Mutations at the interface of a nanobody with a Butyrivibrio nucleotidyltransferase domain-containing protein

The starting design is a 118-residue nanobody modelled against a nucleotidyltransferase domain-containing protein from an unclassified Butyrivibrio. Its CDR3 loop pairs with a target strand through backbone hydrogen bonds, while CDR1, CDR2 and part of the framework meet a neighbouring helical region. All structures and binding effects described here come from computation, with no experimental measurement.

Target sequence: MCKVVDVTIRNRNVRVADIKRKYLDNIVASAEECKYIDKVVLFGSSIEDRCTEESDIDIAVFGNQSKGKVLTSKQFMKFADELAEFDDFLQSYDILYFKTGKEDNSAIMAEINKGEVLYVRE

Starting nanobody: EVQLVESGGGLVQPGGSLTLSCAASGFTVSRYLMAWYRQAPGKKRELVAAIDDDGEINYMDSVKGRFTISRDNAKNSVYLQMNSLRAEDTAVYYCARLREYSLFPSSWGQGTLVTVSS

Numbering is sequential along each chain and follows no antibody scheme. Binder L103 lies between the target's helices and strand, and binder Y101 reaches toward target F98 and I108. Binder L33 and L47 both touch target L71, and binder K44 forms a salt bridge with target D81. Each trial is made on the running best and compared with it.

Trial 1 changes L to F at position 98, in CDR3, and predicted binding is improved. The leucine only grazes target K67 and L71, whereas the phenylalanine rests against L71, probably because its larger ring reaches that hydrophobic side chain more fully. Binder D52 also gains a hydrogen bond to the backbone of target G68, and binder M60 meets target T72 and M77. The mutation is carried forward.

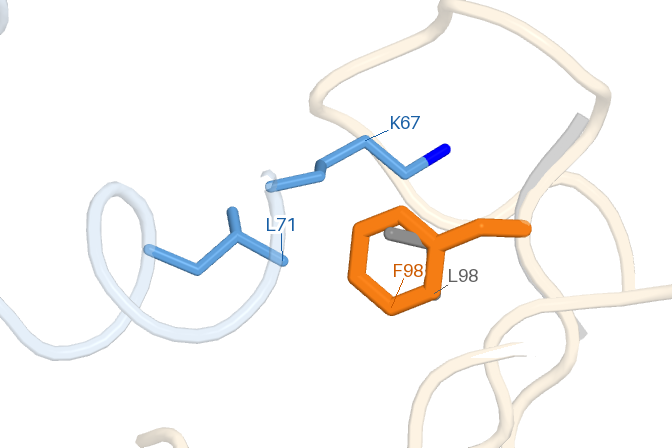
L to F at position 98, with the old side chain in gray, the new one in orange, and target K67 and L71 in blue. Throughout, dashed lines are the polar contacts of just the one model drawn; some don't hold up in repeat predictions, and the text doesn't count them.

In trial 2, L to R at position 103 greatly reduces predicted binding. This CDR3 leucine contacts target K67, L71, F76, I95 and Y97. The arginine cannot be placed reliably, so its contacts are unknown, but a positive charge likely suits this mostly nonpolar site poorly. The leucine stays.

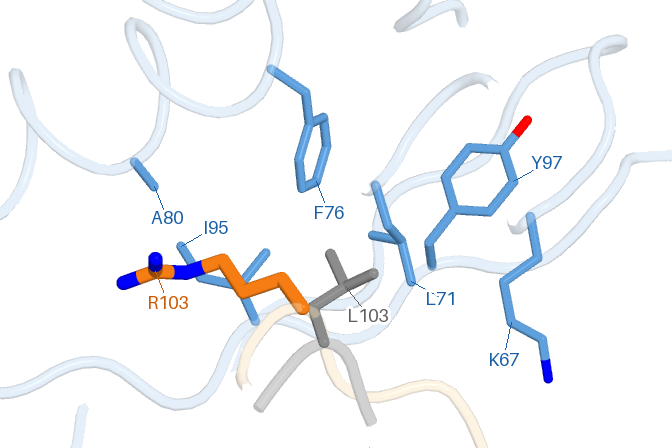
L to R at position 103, shown with target K67, L71, F76, I95 and Y97.

Trial 3 makes Y to F at position 101, also in CDR3, and computed binding goes down. Both rings contact target L96, F98, D104 and I108, and the backbone still pairs with target Y97. Removing the hydroxyl costs the hydrogen bond to target D104, which may matter in this background, although the contacts of binder D52 and F104 disappear too. The tyrosine is retained.

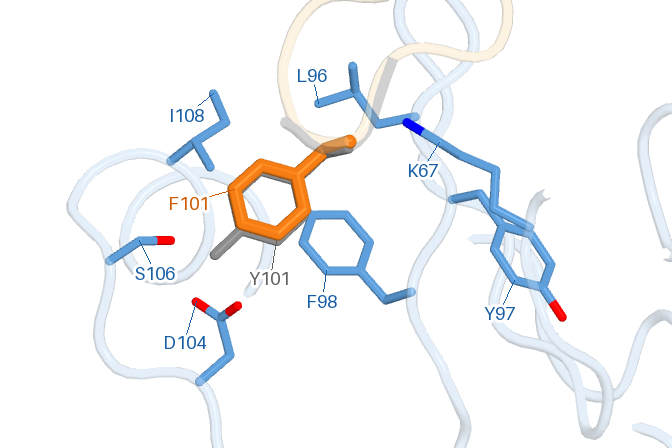
Y to F at position 101, among target L96, Y97, F98, D104 and I108.

Trial 4 combines D to P at position 53 with R to E at position 99, and predicted affinity increases. Position 53, in CDR2, makes no lasting target contact in either form, and position 99, in CDR3, keeps its backbone hydrogen bond to target K67. Binder L103 loses its backbone pairing with target I95, and binder F104 also leaves that residue. The contacts do not explain the gain, and neither mutation can be credited alone. Both enter the running best.

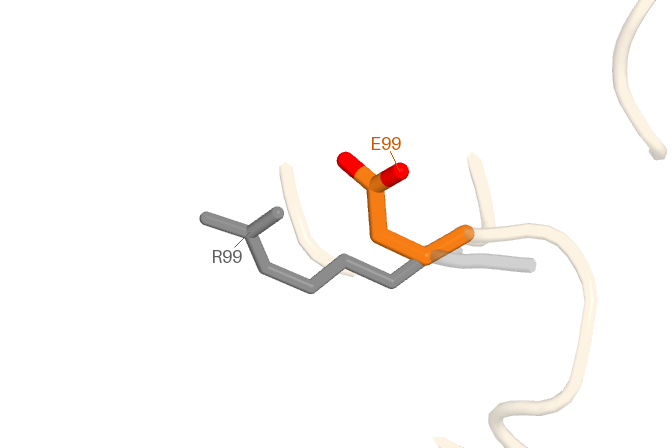
R to E at position 99, with no target residue near enough to be drawn.

For N to Q at position 58, in trial 5, the predicted effect is strongly negative. The CDR2 asparagine lies against target G68, K69 and T72. Glutamine loses T72, and binder D52 loses its bond to G68, suggesting that an extra methylene is hard to accommodate so close to the helix. The running best stands.

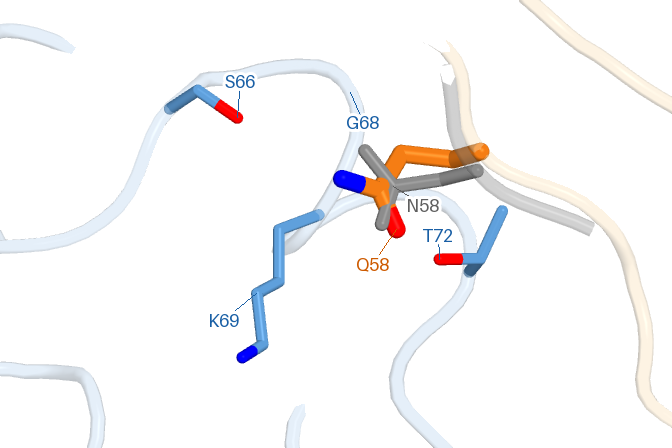
N to Q at position 58, beside target S66, G68, K69 and T72.

Trial 6 pairs Y to L at position 59 with Y to F at position 101, leaving predicted binding about unchanged. Either residue at CDR2 position 59 only skims target T72. Binder F101 again lacks the hydrogen bond to target D104, but now also touches target S106. The cost seen in trial 3 thus seems to depend on the surrounding sequence. Neither mutation is kept.

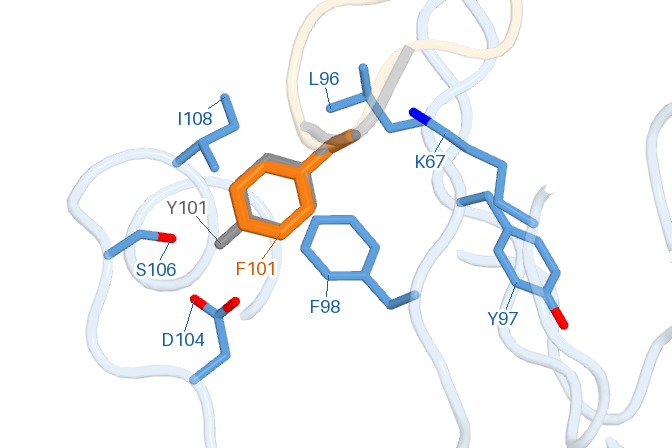
Y to F at position 101, shown with target L96, F98, D104, S106 and I108.

In trial 7, L to W at position 33, in CDR1, is predicted to weaken binding greatly. Leucine touches target K67 and L71, while tryptophan exchanges L71 for G68. Contacts with target I95 return, but binder D52 loses its hydrogen bond and binder N58 leaves target K69 and T72. The bulky indole probably displaces CDR2 from the helix, and it is not adopted.

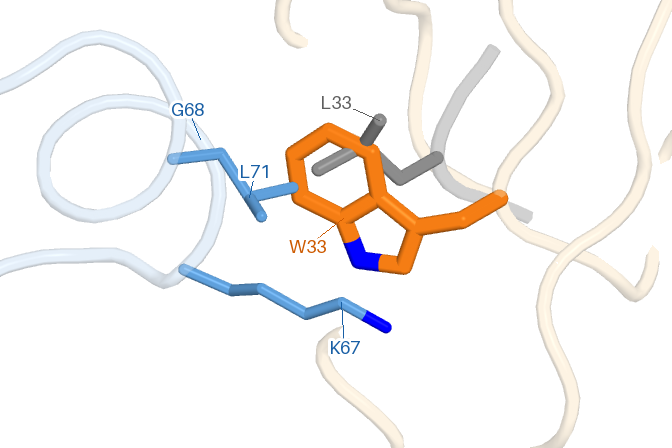
L to W at position 33, next to target K67, G68 and L71.

Trial 8 introduces L to Y at position 103, and computed binding goes up. Tyrosine keeps target L71, F76 and I95, trades K67 and Y97 for V70 and A80, and restores backbone pairing with I95. Its ring plausibly suits these nonpolar neighbours. Binder F98 gains target K67 and binder F104 regains I95, while binder D52 and N58 lose target G68 and K69, respectively. This becomes the running best.

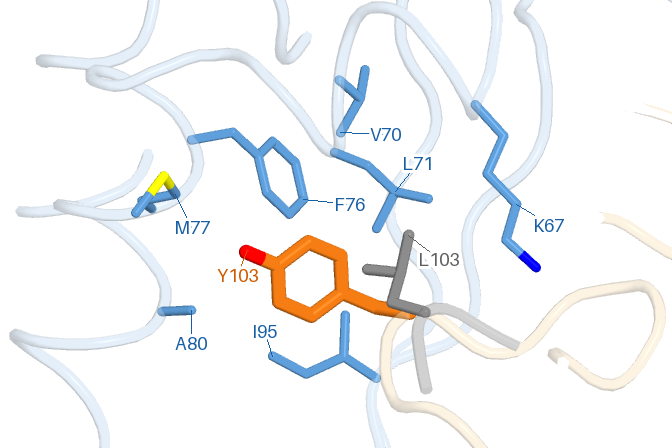
L to Y at position 103, among target V70, L71, F76, A80 and I95.

With E to D at position 56 and F to E at position 98, in trial 9, predicted affinity decreases sharply. In CDR2, the shorter aspartate loses the glutamate's hydrogen bond to target S66. Binder E98 still meets target L71 but leaves K67, and binder M60 loses target T72 and M77. A carboxylate against leucine is a likely penalty, though the mutations are not tested separately. Both are discarded.

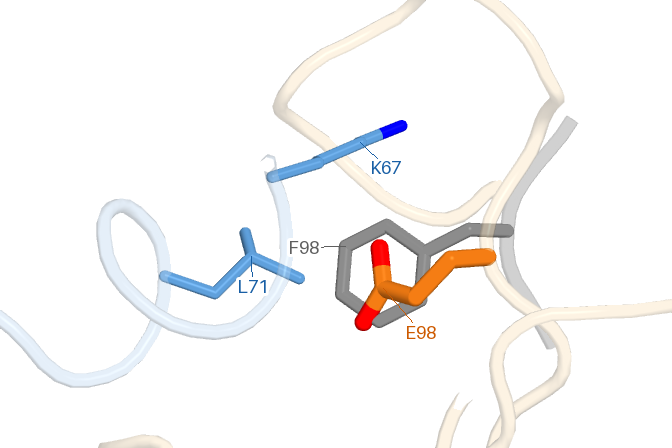
F to E at position 98, beside target K67 and L71.

Trial 10 changes Y to V at position 103, and the predicted effect is positive. Valine gives up target V70 and A80 but retains L71, F76 and I95, including the backbone pairing. Binder D52 and N58 recover target G68 and K69, while binder F98 leaves target K67. A compact, branched residue that favors strand geometry may fit here while letting CDR2 settle. The valine is carried forward.

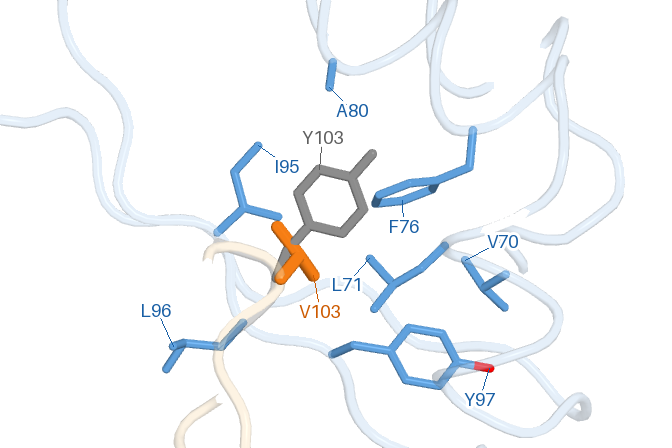
Y to V at position 103, shown with target V70, L71, F76, A80 and I95.

Trial 11 joins F to L at position 98 with F to L at position 104, and predicted binding is reduced. Binder L98 merely brushes target L71, where the ring sits firmly, and L104 lacks the phenylalanine's contact with target I95. Binder L33, D52 and M60 also lose helix contacts. The result agrees with trial 1, although position 104 may contribute. Both phenylalanines remain.

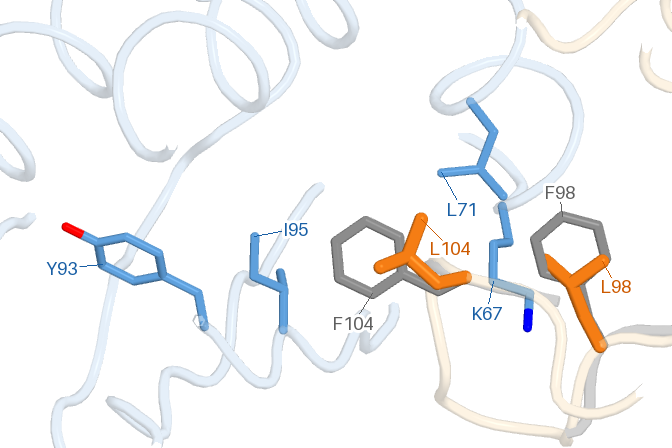
F to L at positions 98 and 104, with target K67, L71, Y93 and I95.

In trial 12, N to D at position 58 and V to M at position 103 leave computed binding roughly level. Aspartate, similar in size to asparagine, keeps its neighbours and adds a hydrogen bond to the backbone of target K69. Methionine extends to target K67, V70 and Y97. These gains may be offset as binder D52 and M60 lose target G68 and T72. The running best is unchanged.

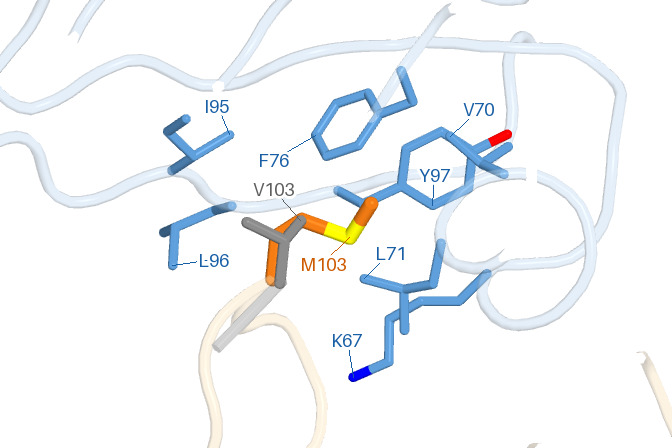
V to M at position 103, among target K67, V70, L71, F76, I95 and Y97.

Trial 13, V to N at position 103, is predicted to weaken binding severely. Asparagine keeps the backbone pairing and adds a hydrogen bond to the backbone of target I95, but neither it nor binder F104 nestles against that residue. Burying a polar amide beside target L71 and F76 probably costs more than the new bond repays, even with a new salt bridge from binder D61 to target K74. The valine stays.

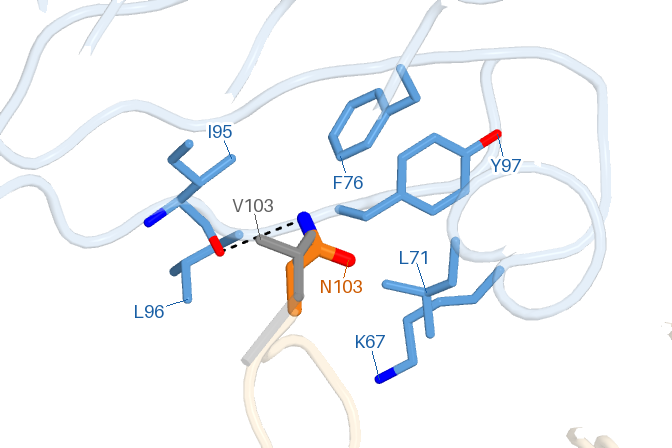
V to N at position 103, next to target L71, F76 and I95.

Trial 14 makes L to Y at position 33, and predicted affinity decreases. Tyrosine keeps target K67 and L71 and adds contact with G68, including a hydrogen bond to its backbone. However, binder D52 loses its own bond to G68, and binder N58 and M60 lose target K69 and T72. As with tryptophan, a large ring appears to crowd its neighbours, and leucine is retained.

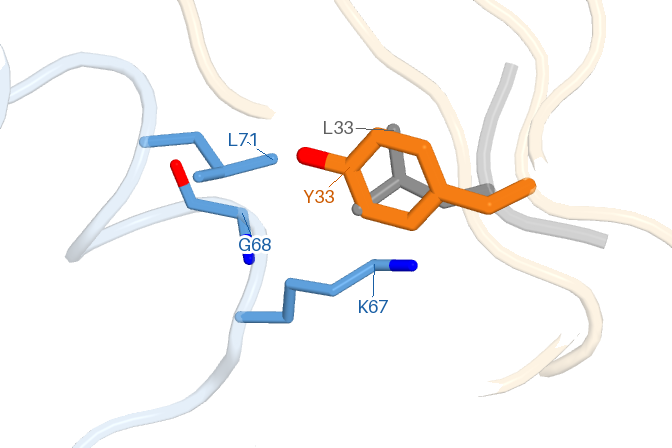
L to Y at position 33, beside target K67, G68 and L71.

After F to V at position 104, in trial 15, predicted binding is essentially unchanged. The smaller CDR3 side chain no longer reaches target I95, and binder V103 loses its backbone pairing there, while binder F98 gains target K67. The ring at position 104 therefore seems dispensable, but the mutation is not carried forward.

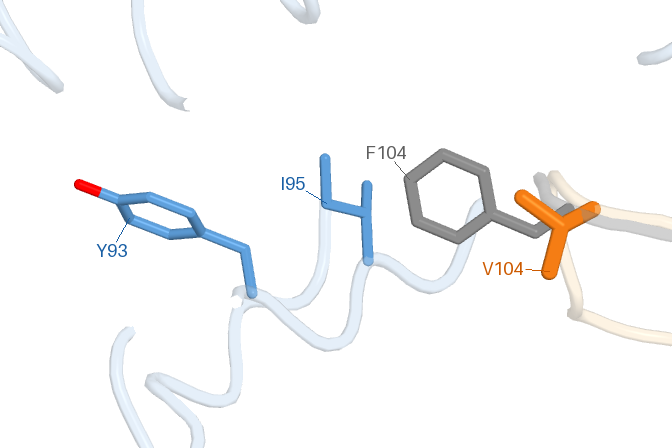
F to V at position 104, shown with target Y93 and I95.

Trial 16 combines E to S at position 56 with Y to W at position 101, and the predicted effect is about neutral. Serine loses the hydrogen bond to target S66. Tryptophan preserves the contacts with target L96, F98 and I108, the pairing with Y97 and a hydrogen bond to D104, and also touches S106. The indole apparently can stand in for tyrosine, though opposing effects could cancel. Neither mutation is adopted.

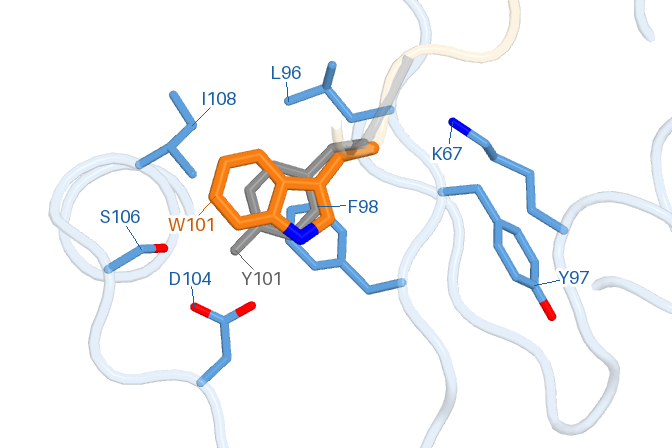
Y to W at position 101, among target L96, Y97, F98, D104, S106 and I108.

In trial 17, F to W at position 98 sends computed binding far down. Tryptophan touches target K67 as well as L71, but binder L33 loses L71, and binder D52 and M60 lose target G68 and T72. The larger ring probably overfills a space that phenylalanine fits. The running best stands.

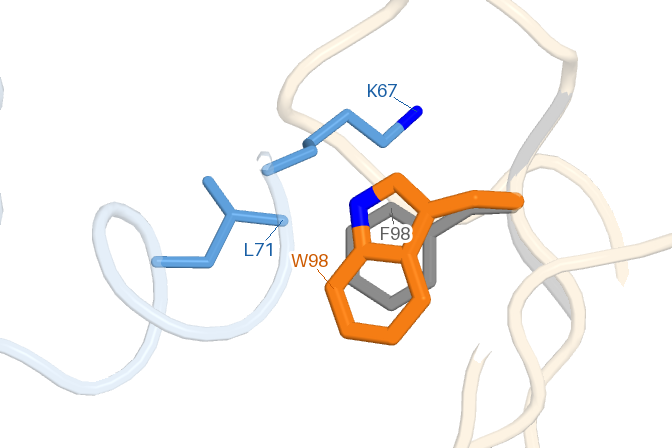
F to W at position 98, next to target K67 and L71.

Trial 18 changes N to E at position 58, and predicted binding is reduced. Like glutamine, glutamate keeps target G68 and K69 but loses T72. The hydrogen bonds of binder D52 and E56 also disappear, and binder L33 leaves target L71. Because aspartate is tolerated in trial 12, length is a likelier cause than charge. The asparagine stays.

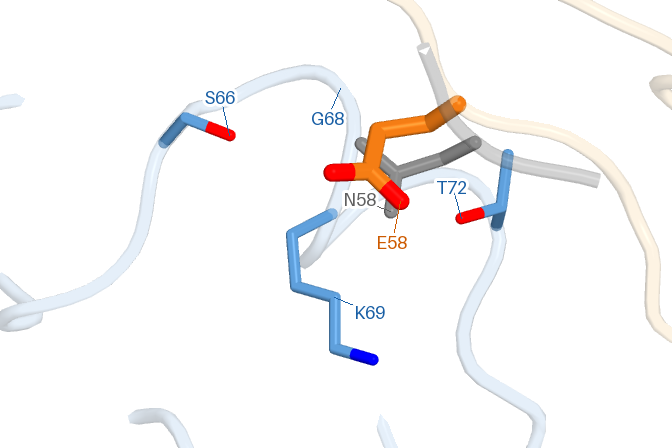
N to E at position 58, shown with target S66, G68, K69 and T72.

The best design overall is that of trial 10, with a confidently modelled interface and predicted binding greatly improved over the start. It carries D to P at position 53, L to F at position 98, R to E at position 99 and L to V at position 103.

Final nanobody: EVQLVESGGGLVQPGGSLTLSCAASGFTVSRYLMAWYRQAPGKKRELVAAIDPDGEINYMDSVKGRFTISRDNAKNSVYLQMNSLRAEDTAVYYCARFEEYSVFPSSWGQGTLVTVSS

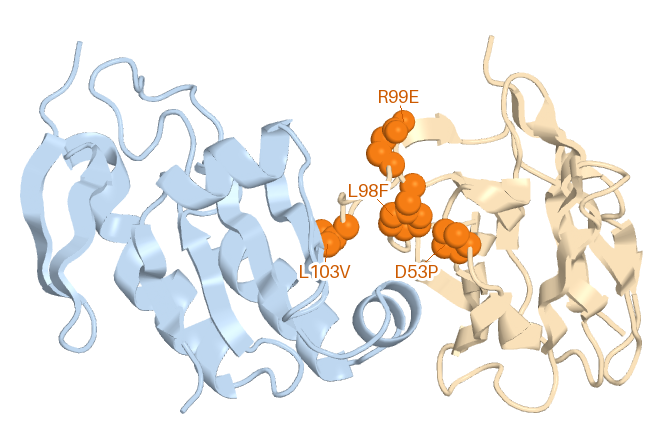
The whole final complex, with the target in pale blue, the binder in pale orange and the side chains that differ from the start as orange spheres.

The predictions favor a binder whose CDR3 backbone pairs with target I95 and Y97 and hydrogen bonds to target K67, with well-fitted hydrophobic side chains around target L71. Binder position 103 prefers a largely nonpolar residue: valine ranks above tyrosine and leucine, and methionine is comparable in a paired mutation. Position 98 does best with phenylalanine, position 33 with leucine, and position 58 with a short polar side chain such as asparagine. Position 101 places an aromatic ring against target L96, F98 and I108, and its hydrogen bond to target D104 may help in some backgrounds. Binder position 104 appears more permissive.

The predictions disfavor arginine or asparagine at binder position 103, large rings at 33, longer side chains at 58, and tryptophan or probably a negative charge at 98. Added contacts at one position often bring no predicted benefit when neighbouring residues lose their hold on the target.